User: The target is an acylphosphatase from Coriobacteriales, and the chain may be one domain of a larger protein. Acylphosphatases are small enzymes that split acyl phosphates.
Target sequence: MRRIRLSFTGEVQGVGFRWTARIVAERVGCSGWVRNECDGSVSMELQGTNEQISAWFGGFAGVYAHRPLDYRIARKEDVEPVRGERGFAVRF
The starting binder is a 91-residue minibinder.
Starting binder sequence: MKMKEKFSQLDFMVKKSKREDDYIDIAEVAANIIRRFGGNGAIKVVEFIVKKFKDKKVRDKILLFIIEAYKKSGKKEALDLAIKKFKELEQ

Modelled complex:
């Protein structure tokens, strides 16, 4: 089990980013959360096996294969896993 | 991106949405259509919401979320038009 903290920048708010992140996370079996930040970025914590986390990135990119989203990963760091966490939440 | 394409995305979200929290994200996309296309966008957003959500309580809640999402950066005229159109379609 592994957990990563992410910050996304670019055109990431108001475009269905959080919704897409949740749908993909549920499909691949990751837990965690995603949130819009006041500075225009999107922050996320994503938890799963290495395979599940890799599948999340692939699935997320796949949603935008024919209509690319302008985003960058500004931060990525390992954080302590949350024991027994279930589901993926959009936070407000 | 054309207005038609933005409504296709919104429709996909509505079809896949099972939770009240999804309505906040739907509202943010809808508010962005209004920002991008002004009053024409406002009218089309309202027509979409009324067509896709038959429960009045759900429609009212989504409209409130759209108003909240829009007030941060939008012009009052487009919002007023959306509210007026919504009242017309509910009668």
């Amino acid at each position: 089990m592994r957990r990563i903290r992410l910050s996304f920048t670019g055109e990431v708010q108001g475009v269905g980013f959080r919704w897409t992140a949740r749908i993909v996370a549920e499909r691949v079996g990751c837990s965690g959360w995603v949130r819009n930040e006041c500075d225009g970025s999107v922050s996320m914590e994503l938890q799963g096996t290495n395979e599940q986390i890799s599948a999340w990135f692939g699935g997320f990119a796949g949603v935008y294969a024919h209509r690319p989203l302008d985003y960058r990963i500004a931060r990525k760091e390992d954080v302590e896993p949350v024991r027994g966490e279930r589901g993926f939440a959009v936070r407000f | 991106m054309k207005m038609k394409e933005k409504f296709s995305q919104l429709d996909f979200m509505v079809k896949k949405s099972k939770r009240e929290d999804d309505y906040i994200d739907i509202a943010e996309v809808a508010a962005n259509i209004i920002r991008r296309f002004g009053g024409n966008g406002a009218i089309k957003v309202v027509e979409f919401i009324v067509k896709k959500f038959k429960d009045k309580k759900v429609r009212d809640k989504i409209l409130l979320f759209i108003i909240e999402a829009y007030k941060k950066s939008g012009k009052k005229e487009a919002l007023d038009l959306a509210i007026k159109k919504f009242k017309e379609l509910e009668q």
What does the site look like?

Expert: The target offers a helix carrying Arg18, Trp19, Arg22 and Glu26, a loop from Glu11 to Gly16, and further loop residues around Arg67 and at Phe92. So it mixes positive charge, aromatic surface and one acidic corner. The binder meets it with its first two helices: Phe12, Met13 and Lys16 lie against Trp19, Asp25 and Glu28 form salt bridges with Arg18, Asp22 pairs with Arg22, and Ile24 covers Phe92. All structures and binding effects discussed here are computed predictions, not measurements.

User: Trial 1 is S8K, on helix 1. Gain, loss, or wash?

Expert: A wash, by prediction, so the current lead stays the starting design. Ser8 has no steady contact with the target, and neither does Lys8. With nothing lost or gained at the interface, a neutral result is unsurprising.

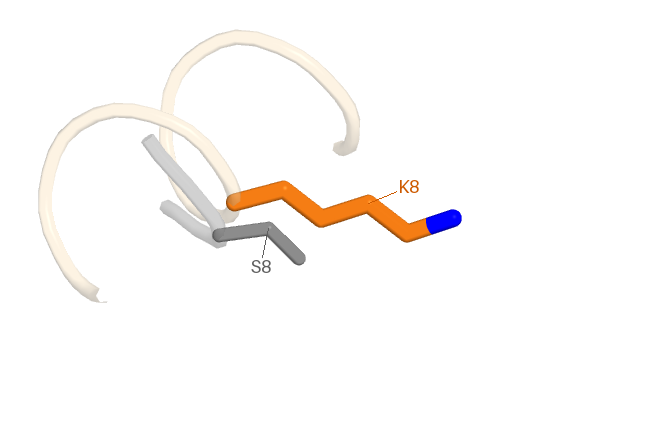
Close-up of S8K, old side chain gray and new one orange, with no target residue near enough to be drawn. Dashes in these pictures mark polar contacts in a single prediction; the text counts only contacts that most of the models share.

User: Trial 2 is E28V, on helix 2. Which way does predicted affinity shift?

Expert: Downward; the variant is expected to bind less well, and the lead is unchanged. Glu28 forms a salt bridge with the target's Arg18 and a hydrogen bond to its Asn36. The model gives no reliable placement for the variant, so Val28's contacts can't be read. The likely reason is that valine has neither the charge nor the polar group for those partners.

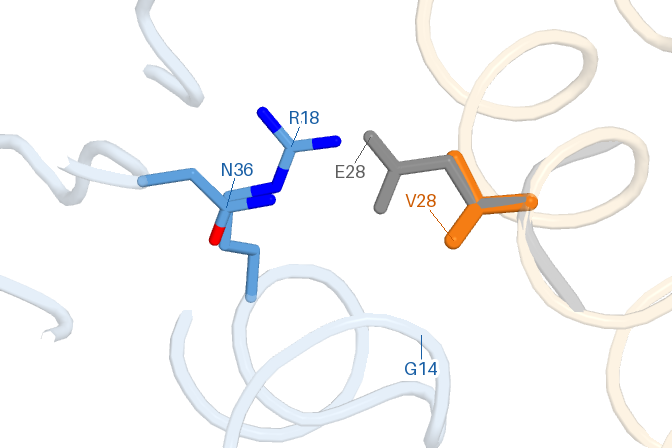
Close-up of E28V, laid onto the earlier design's pose, with target residues Gly14, Arg18 and Asn36.

User: Trial 3 is D25S, also on helix 2. Would it outcompete the current lead?

Expert: Yes, plausibly; it is predicted to bind better and becomes the lead. That is not obvious from position 25, where Ser25 still touches Trp19 but gives up Asp25's salt bridge with Arg18. Elsewhere, binder Lys6 gains a salt bridge with Glu11, while Ser17 loses its hydrogen bond to Trp19. The contacts shift both ways and don't settle why the swap helps.

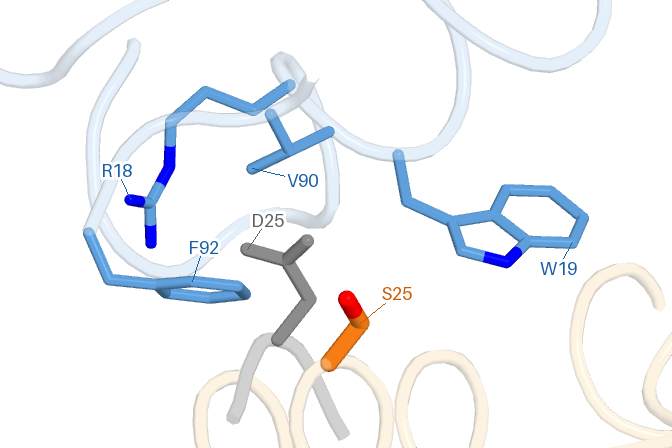
Close-up of D25S with target residues Arg18, Trp19, Val90 and Phe92.

User: Trial 4 is I24T/R36F, two helix 2 swaps. Gain, loss, or wash?

Expert: Loss, on the predictions, and neither swap is kept. Ile24 packs against Phe92, whereas Thr24 has no steady contact. Arg36 forms a salt bridge with Glu11, which Phe36 only grazes. Probably the smaller, more polar threonine and the uncharged phenylalanine each suit their partner less well, but the pair can't show which matters more.

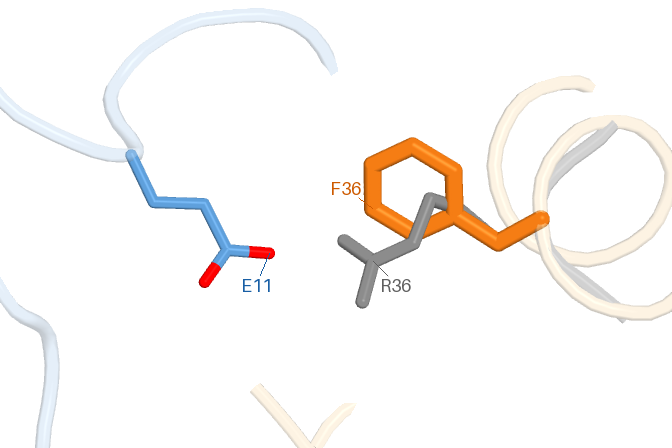
Close-up of the R36F swap from this pair, with target residue Glu11.

User: Trial 5 is K6Y, on helix 1. Which direction for predicted affinity?

Expert: Upward; affinity likely rises, and Tyr6 joins the lead. Lys6 had a salt bridge with Glu11. Tyr6 keeps a hydrogen bond to Glu11 and also packs against Val15. A plausible reason is that tyrosine's ring adds nonpolar contact while its hydroxyl still serves the acid.

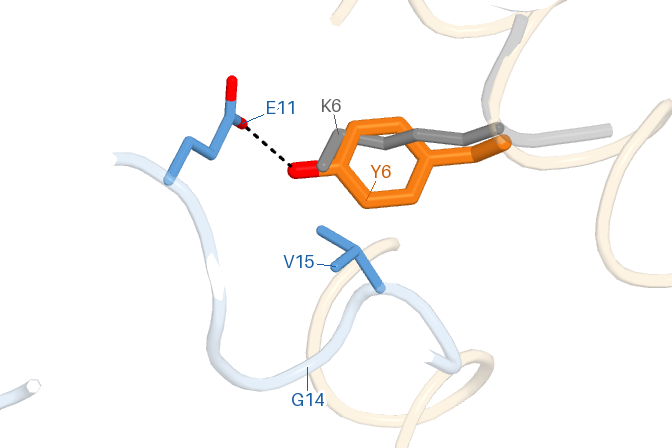
Close-up of K6Y with target residues Glu11, Gly14 and Val15.

User: Trial 6 is D22T/N32L, both on helix 2. Would this variant beat the lead?

Expert: No, plausibly it would lose, and by a wide margin; the lead stands. Asp22 has a salt bridge with Arg22 and a hydrogen bond to Trp19. Asn32 packs on Gly14 and hydrogen-bonds to its backbone. The variant's pose is too uncertain to read new contacts. Threonine can't replace the charge, nor leucine the hydrogen bond, which may explain the drop, though the two effects aren't separated.

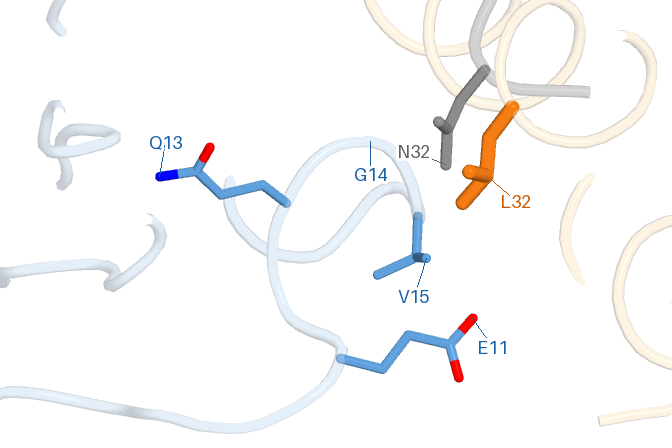
Close-up of the N32L swap from this pair, with target residues Glu11, Gln13, Gly14 and Val15.

User: Trial 7 is M13L/D22Y, one swap on each helix. Gain, loss, or wash?

Expert: Loss, and a large one by prediction; neither swap carries forward. Met13 lies against Gly16 and Trp19, and Asp22 again supplies the salt bridge with Arg22. No dependable pose emerges for Leu13 or Tyr22. Losing the negative charge beside Arg22 is a likely contributor, but the share due to leucine is unknown.

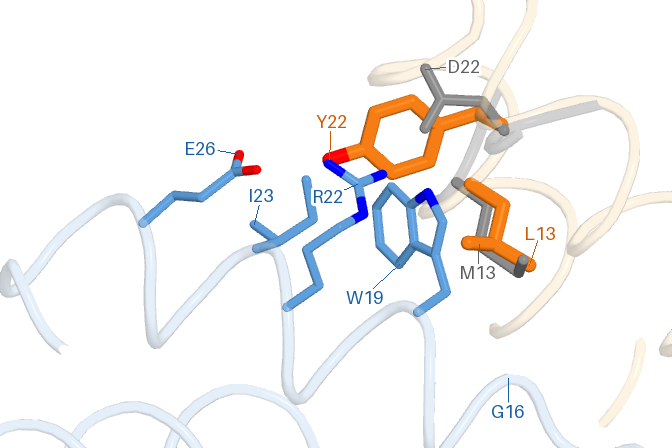
Close-up of M13L/D22Y, laid onto the earlier design's pose, with target residues Gly16, Trp19, Arg22, Ile23 and Glu26.

User: Trial 8 is Q9Y/R36N, on helices 1 and 2. Which way does affinity move?

Expert: Downward, and steeply, in the predictions; the lead remains. Gln9 hydrogen-bonds to Thr20 and Arg67 and packs on Tyr64. Tyr9 makes more contacts, adding Val15 and Gly16. Yet Asn36 loses the salt bridge with Glu11, and Tyr6 no longer packs on Val15. Perhaps the bulky Tyr9 displaces its neighbors, but two swaps together leave that open.

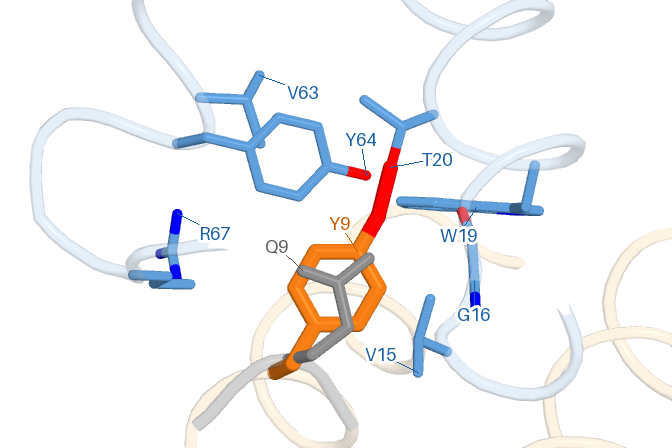
Close-up of the Q9Y swap from this pair, with target residues including Val15, Gly16, Thr20, Tyr64 and Arg67.

User: Trial 9 is F12L/S25D, which puts aspartate back at 25. Does it outcompete the lead?

Expert: Yes, plausibly; binding is predicted to improve, and both swaps are adopted. Phe12 packs on Trp19 and Val63, while Leu12 keeps only Trp19. Ser25 touches Trp19 alone; Asp25 also reaches Phe92 and regains the salt bridge with Arg18. That restored charge pairing may help, but serine was favored over aspartate in trial 3, so the benefit could depend on the surrounding sequence or on Leu12.

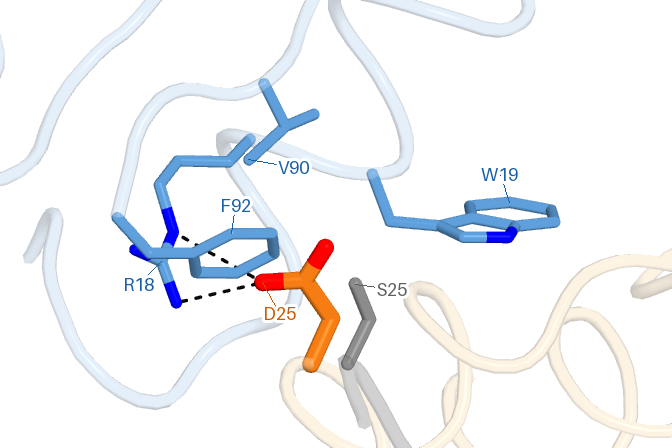
Close-up of the S25D swap from this pair, with target residues Arg18, Trp19, Val90 and Phe92.

User: Trial 10 is Q9L/D21E, on helices 1 and 2. Gain, loss, or wash?

Expert: Gain, by prediction, and both swaps enter the lead. Gln9 hydrogen-bonds to Thr20, Tyr64 and Arg67. Leu9 drops those bonds and packs on Val15 and Arg67 instead. Glu21 still covers Phe92, as Asp21 did. Nonpolar contact with Val15 may repay the lost hydrogen bonds, though the two swaps aren't tested apart.

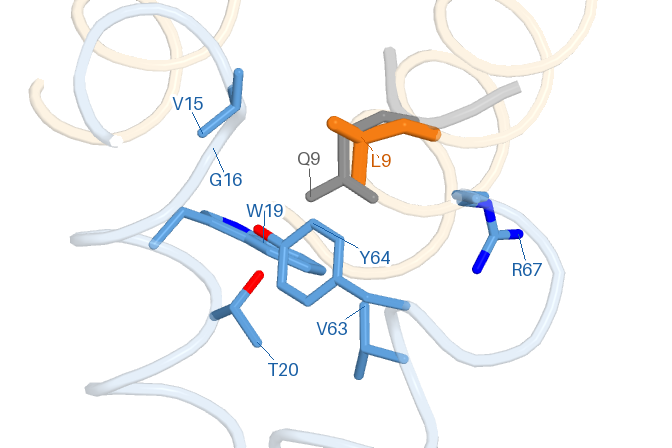
Close-up of the Q9L swap from this pair, with target residues including Val15, Thr20, Tyr64 and Arg67.

User: Trial 11 is L9I, at the same position. In which direction does it push affinity?

Expert: Neither; predicted affinity is about unchanged, and Leu9 stays. Leu9 packs on Val15 and Arg67, while Ile9 packs on Tyr64 and Arg67. The two side chains are equal in size and similarly greasy, which probably explains the tie.

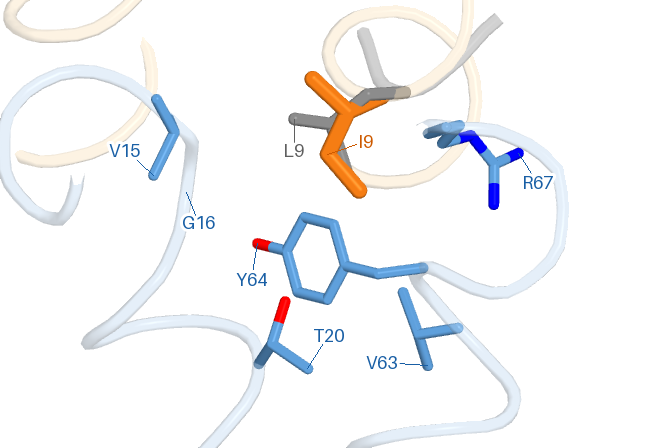
Close-up of L9I with target residues including Val15, Tyr64 and Arg67.

User: Trial 12 is K71G, in a loop away from the target. Would it beat the lead?

Expert: Yes, plausibly; it is predicted to bind better, and Gly71 is carried forward. Neither Lys71 nor Gly71 has a steady target contact, so the interface doesn't explain the gain. An effect on the binder itself is possible, but nothing here shows one.

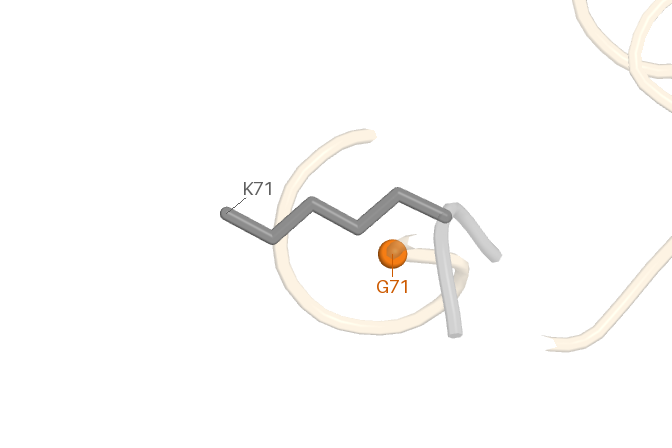
Close-up of K71G, with no target residue near enough to be drawn.

User: Trial 13 is I24W/R36N, both on helix 2. Gain, loss, or wash?

Expert: Loss, according to the predictions, and the lead holds. Trp24 still packs on Phe92, as Ile24 did, but Glu21 loses its contact with Phe92 and its salt bridge with Arg22. Asn36 also lacks Arg36's salt bridge with Glu11. The lost charge pairings are a reasonable suspect, without showing which swap costs more.

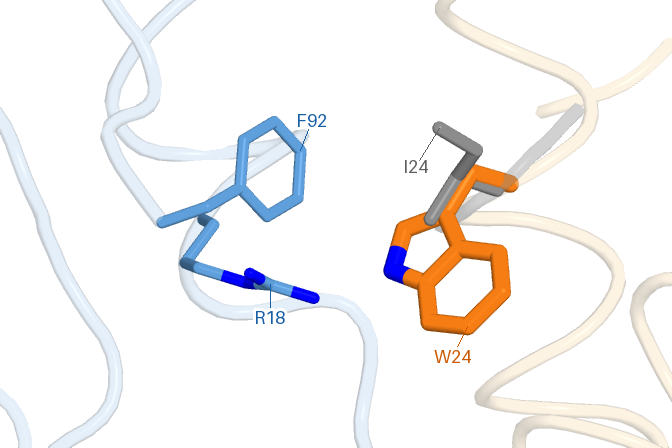
Close-up of the I24W swap from this pair, with target residues Arg18 and Phe92.

User: Trial 14 is E28R, a charge reversal on helix 2. Which way does affinity shift?

Expert: Downward, with a large predicted drop; Glu28 stays. Glu28 packs on Gly14, pairs with Arg18 and hydrogen-bonds to Asn36. Arg28 instead sits near Arg18, positive beside positive, and Glu21 loses its contacts with Arg22 and Phe92. Repulsion between like charges is the likely reason.

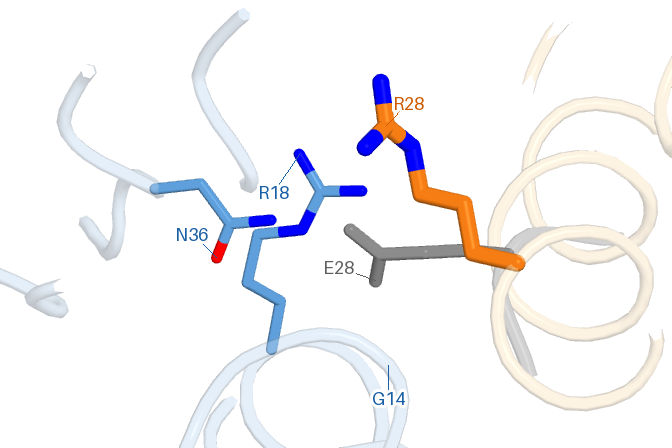
Close-up of E28R with target residues Gly14, Arg18 and Asn36.

User: Trial 15 is E5W/E28Y, on helices 1 and 2. Would it outcompete the lead?

Expert: No, plausibly it would lose badly, so neither swap is kept. Glu5 packs only on Arg67, whereas Trp5 also reaches Val15, Tyr64 and Leu69 and hydrogen-bonds to the backbone of Arg67 and Pro68. Tyr28, however, makes only marginal contact where Glu28 had its salt bridge. The missing charge opposite Arg18 probably hurts, though Trp5 isn't cleared of blame.

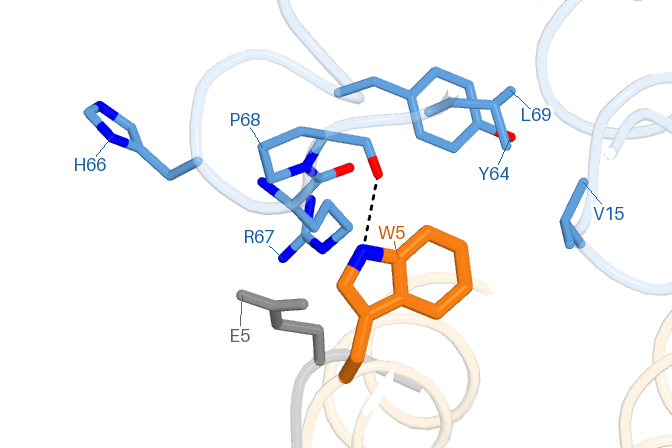
Close-up of the E5W swap from this pair, with target residues including Val15, Tyr64, Arg67, Pro68 and Leu69.

User: Trial 16 is D25N/R36M, both on helix 2. Gain, loss, or wash?

Expert: Loss, by prediction, and the lead is unchanged. Asn25 still packs on Trp19 and touches Phe92, but without Asp25's salt bridge to Arg18. Met36 has no steady contact in place of Arg36's salt bridge with Glu11. Two charged side chains become neutral, a plausible joint cause.

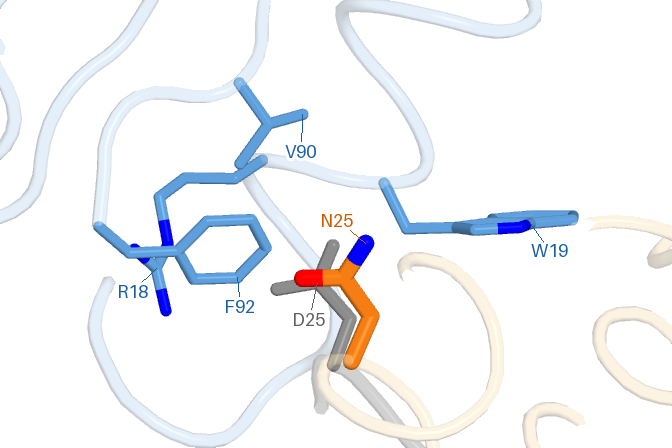
Close-up of the D25N swap from this pair, with target residues Arg18, Trp19, Val90 and Phe92.

User: Which design finishes as the best?

Expert: The one reached with K71G in trial 12. It differs from the start by K6Y, Q9L, F12L, D21E and K71G, with Asp25 back in place, and is predicted to bind far better than the start.
Final binder sequence: MKMKEYFSLLDLMVKKSKREEDYIDIAEVAANIIRRFGGNGAIKVVEFIVKKFKDKKVRDKILLFIIEAYGKSGKKEALDLAIKKFKELEQ

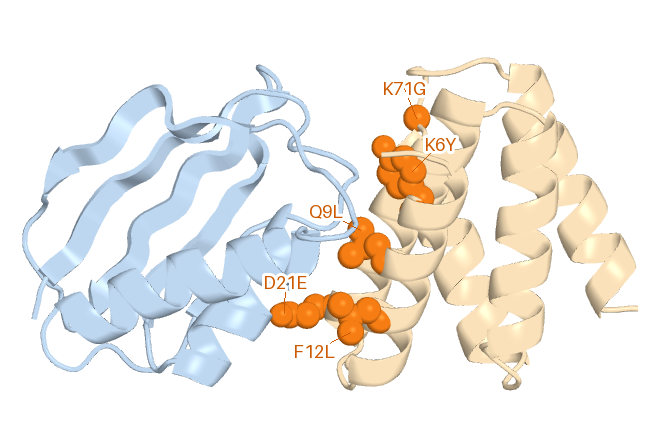
The whole final complex, target pale blue and binder pale orange, with side chains that differ from the start as orange spheres.

User: So what does this target want from a binder?

Expert: The predictions favor acids on helix 2 facing the target's arginines. Glu28 is the clearest case: valine and arginine each lose there alone, and tyrosine loses alongside E5W. Asp22 pairs with Arg22, and both variants lacking it fall far, though each carries a second swap. Asp25 is less certain, since serine once did better.

Arg36 suits the acidic Glu11: all four variants that replace it lose, always with a partner swap. Asn32 appears useful at Gly14, again on paired evidence.

On helix 1, Tyr6 serves both Glu11 and Val15. Position 9 accepts leucine or isoleucine equally, while tyrosine fails alongside R36N. Leu12 and Met13 offer nonpolar contact to Trp19, and Ile24 does so for Phe92; threonine and tryptophan at 24 both lose, but in pairs.

What to avoid is positive charge near Arg18, neutral replacements for Glu28, and the assumption that more contacts mean better binding: Tyr9 and Trp5 both add contacts in variants predicted to do much worse.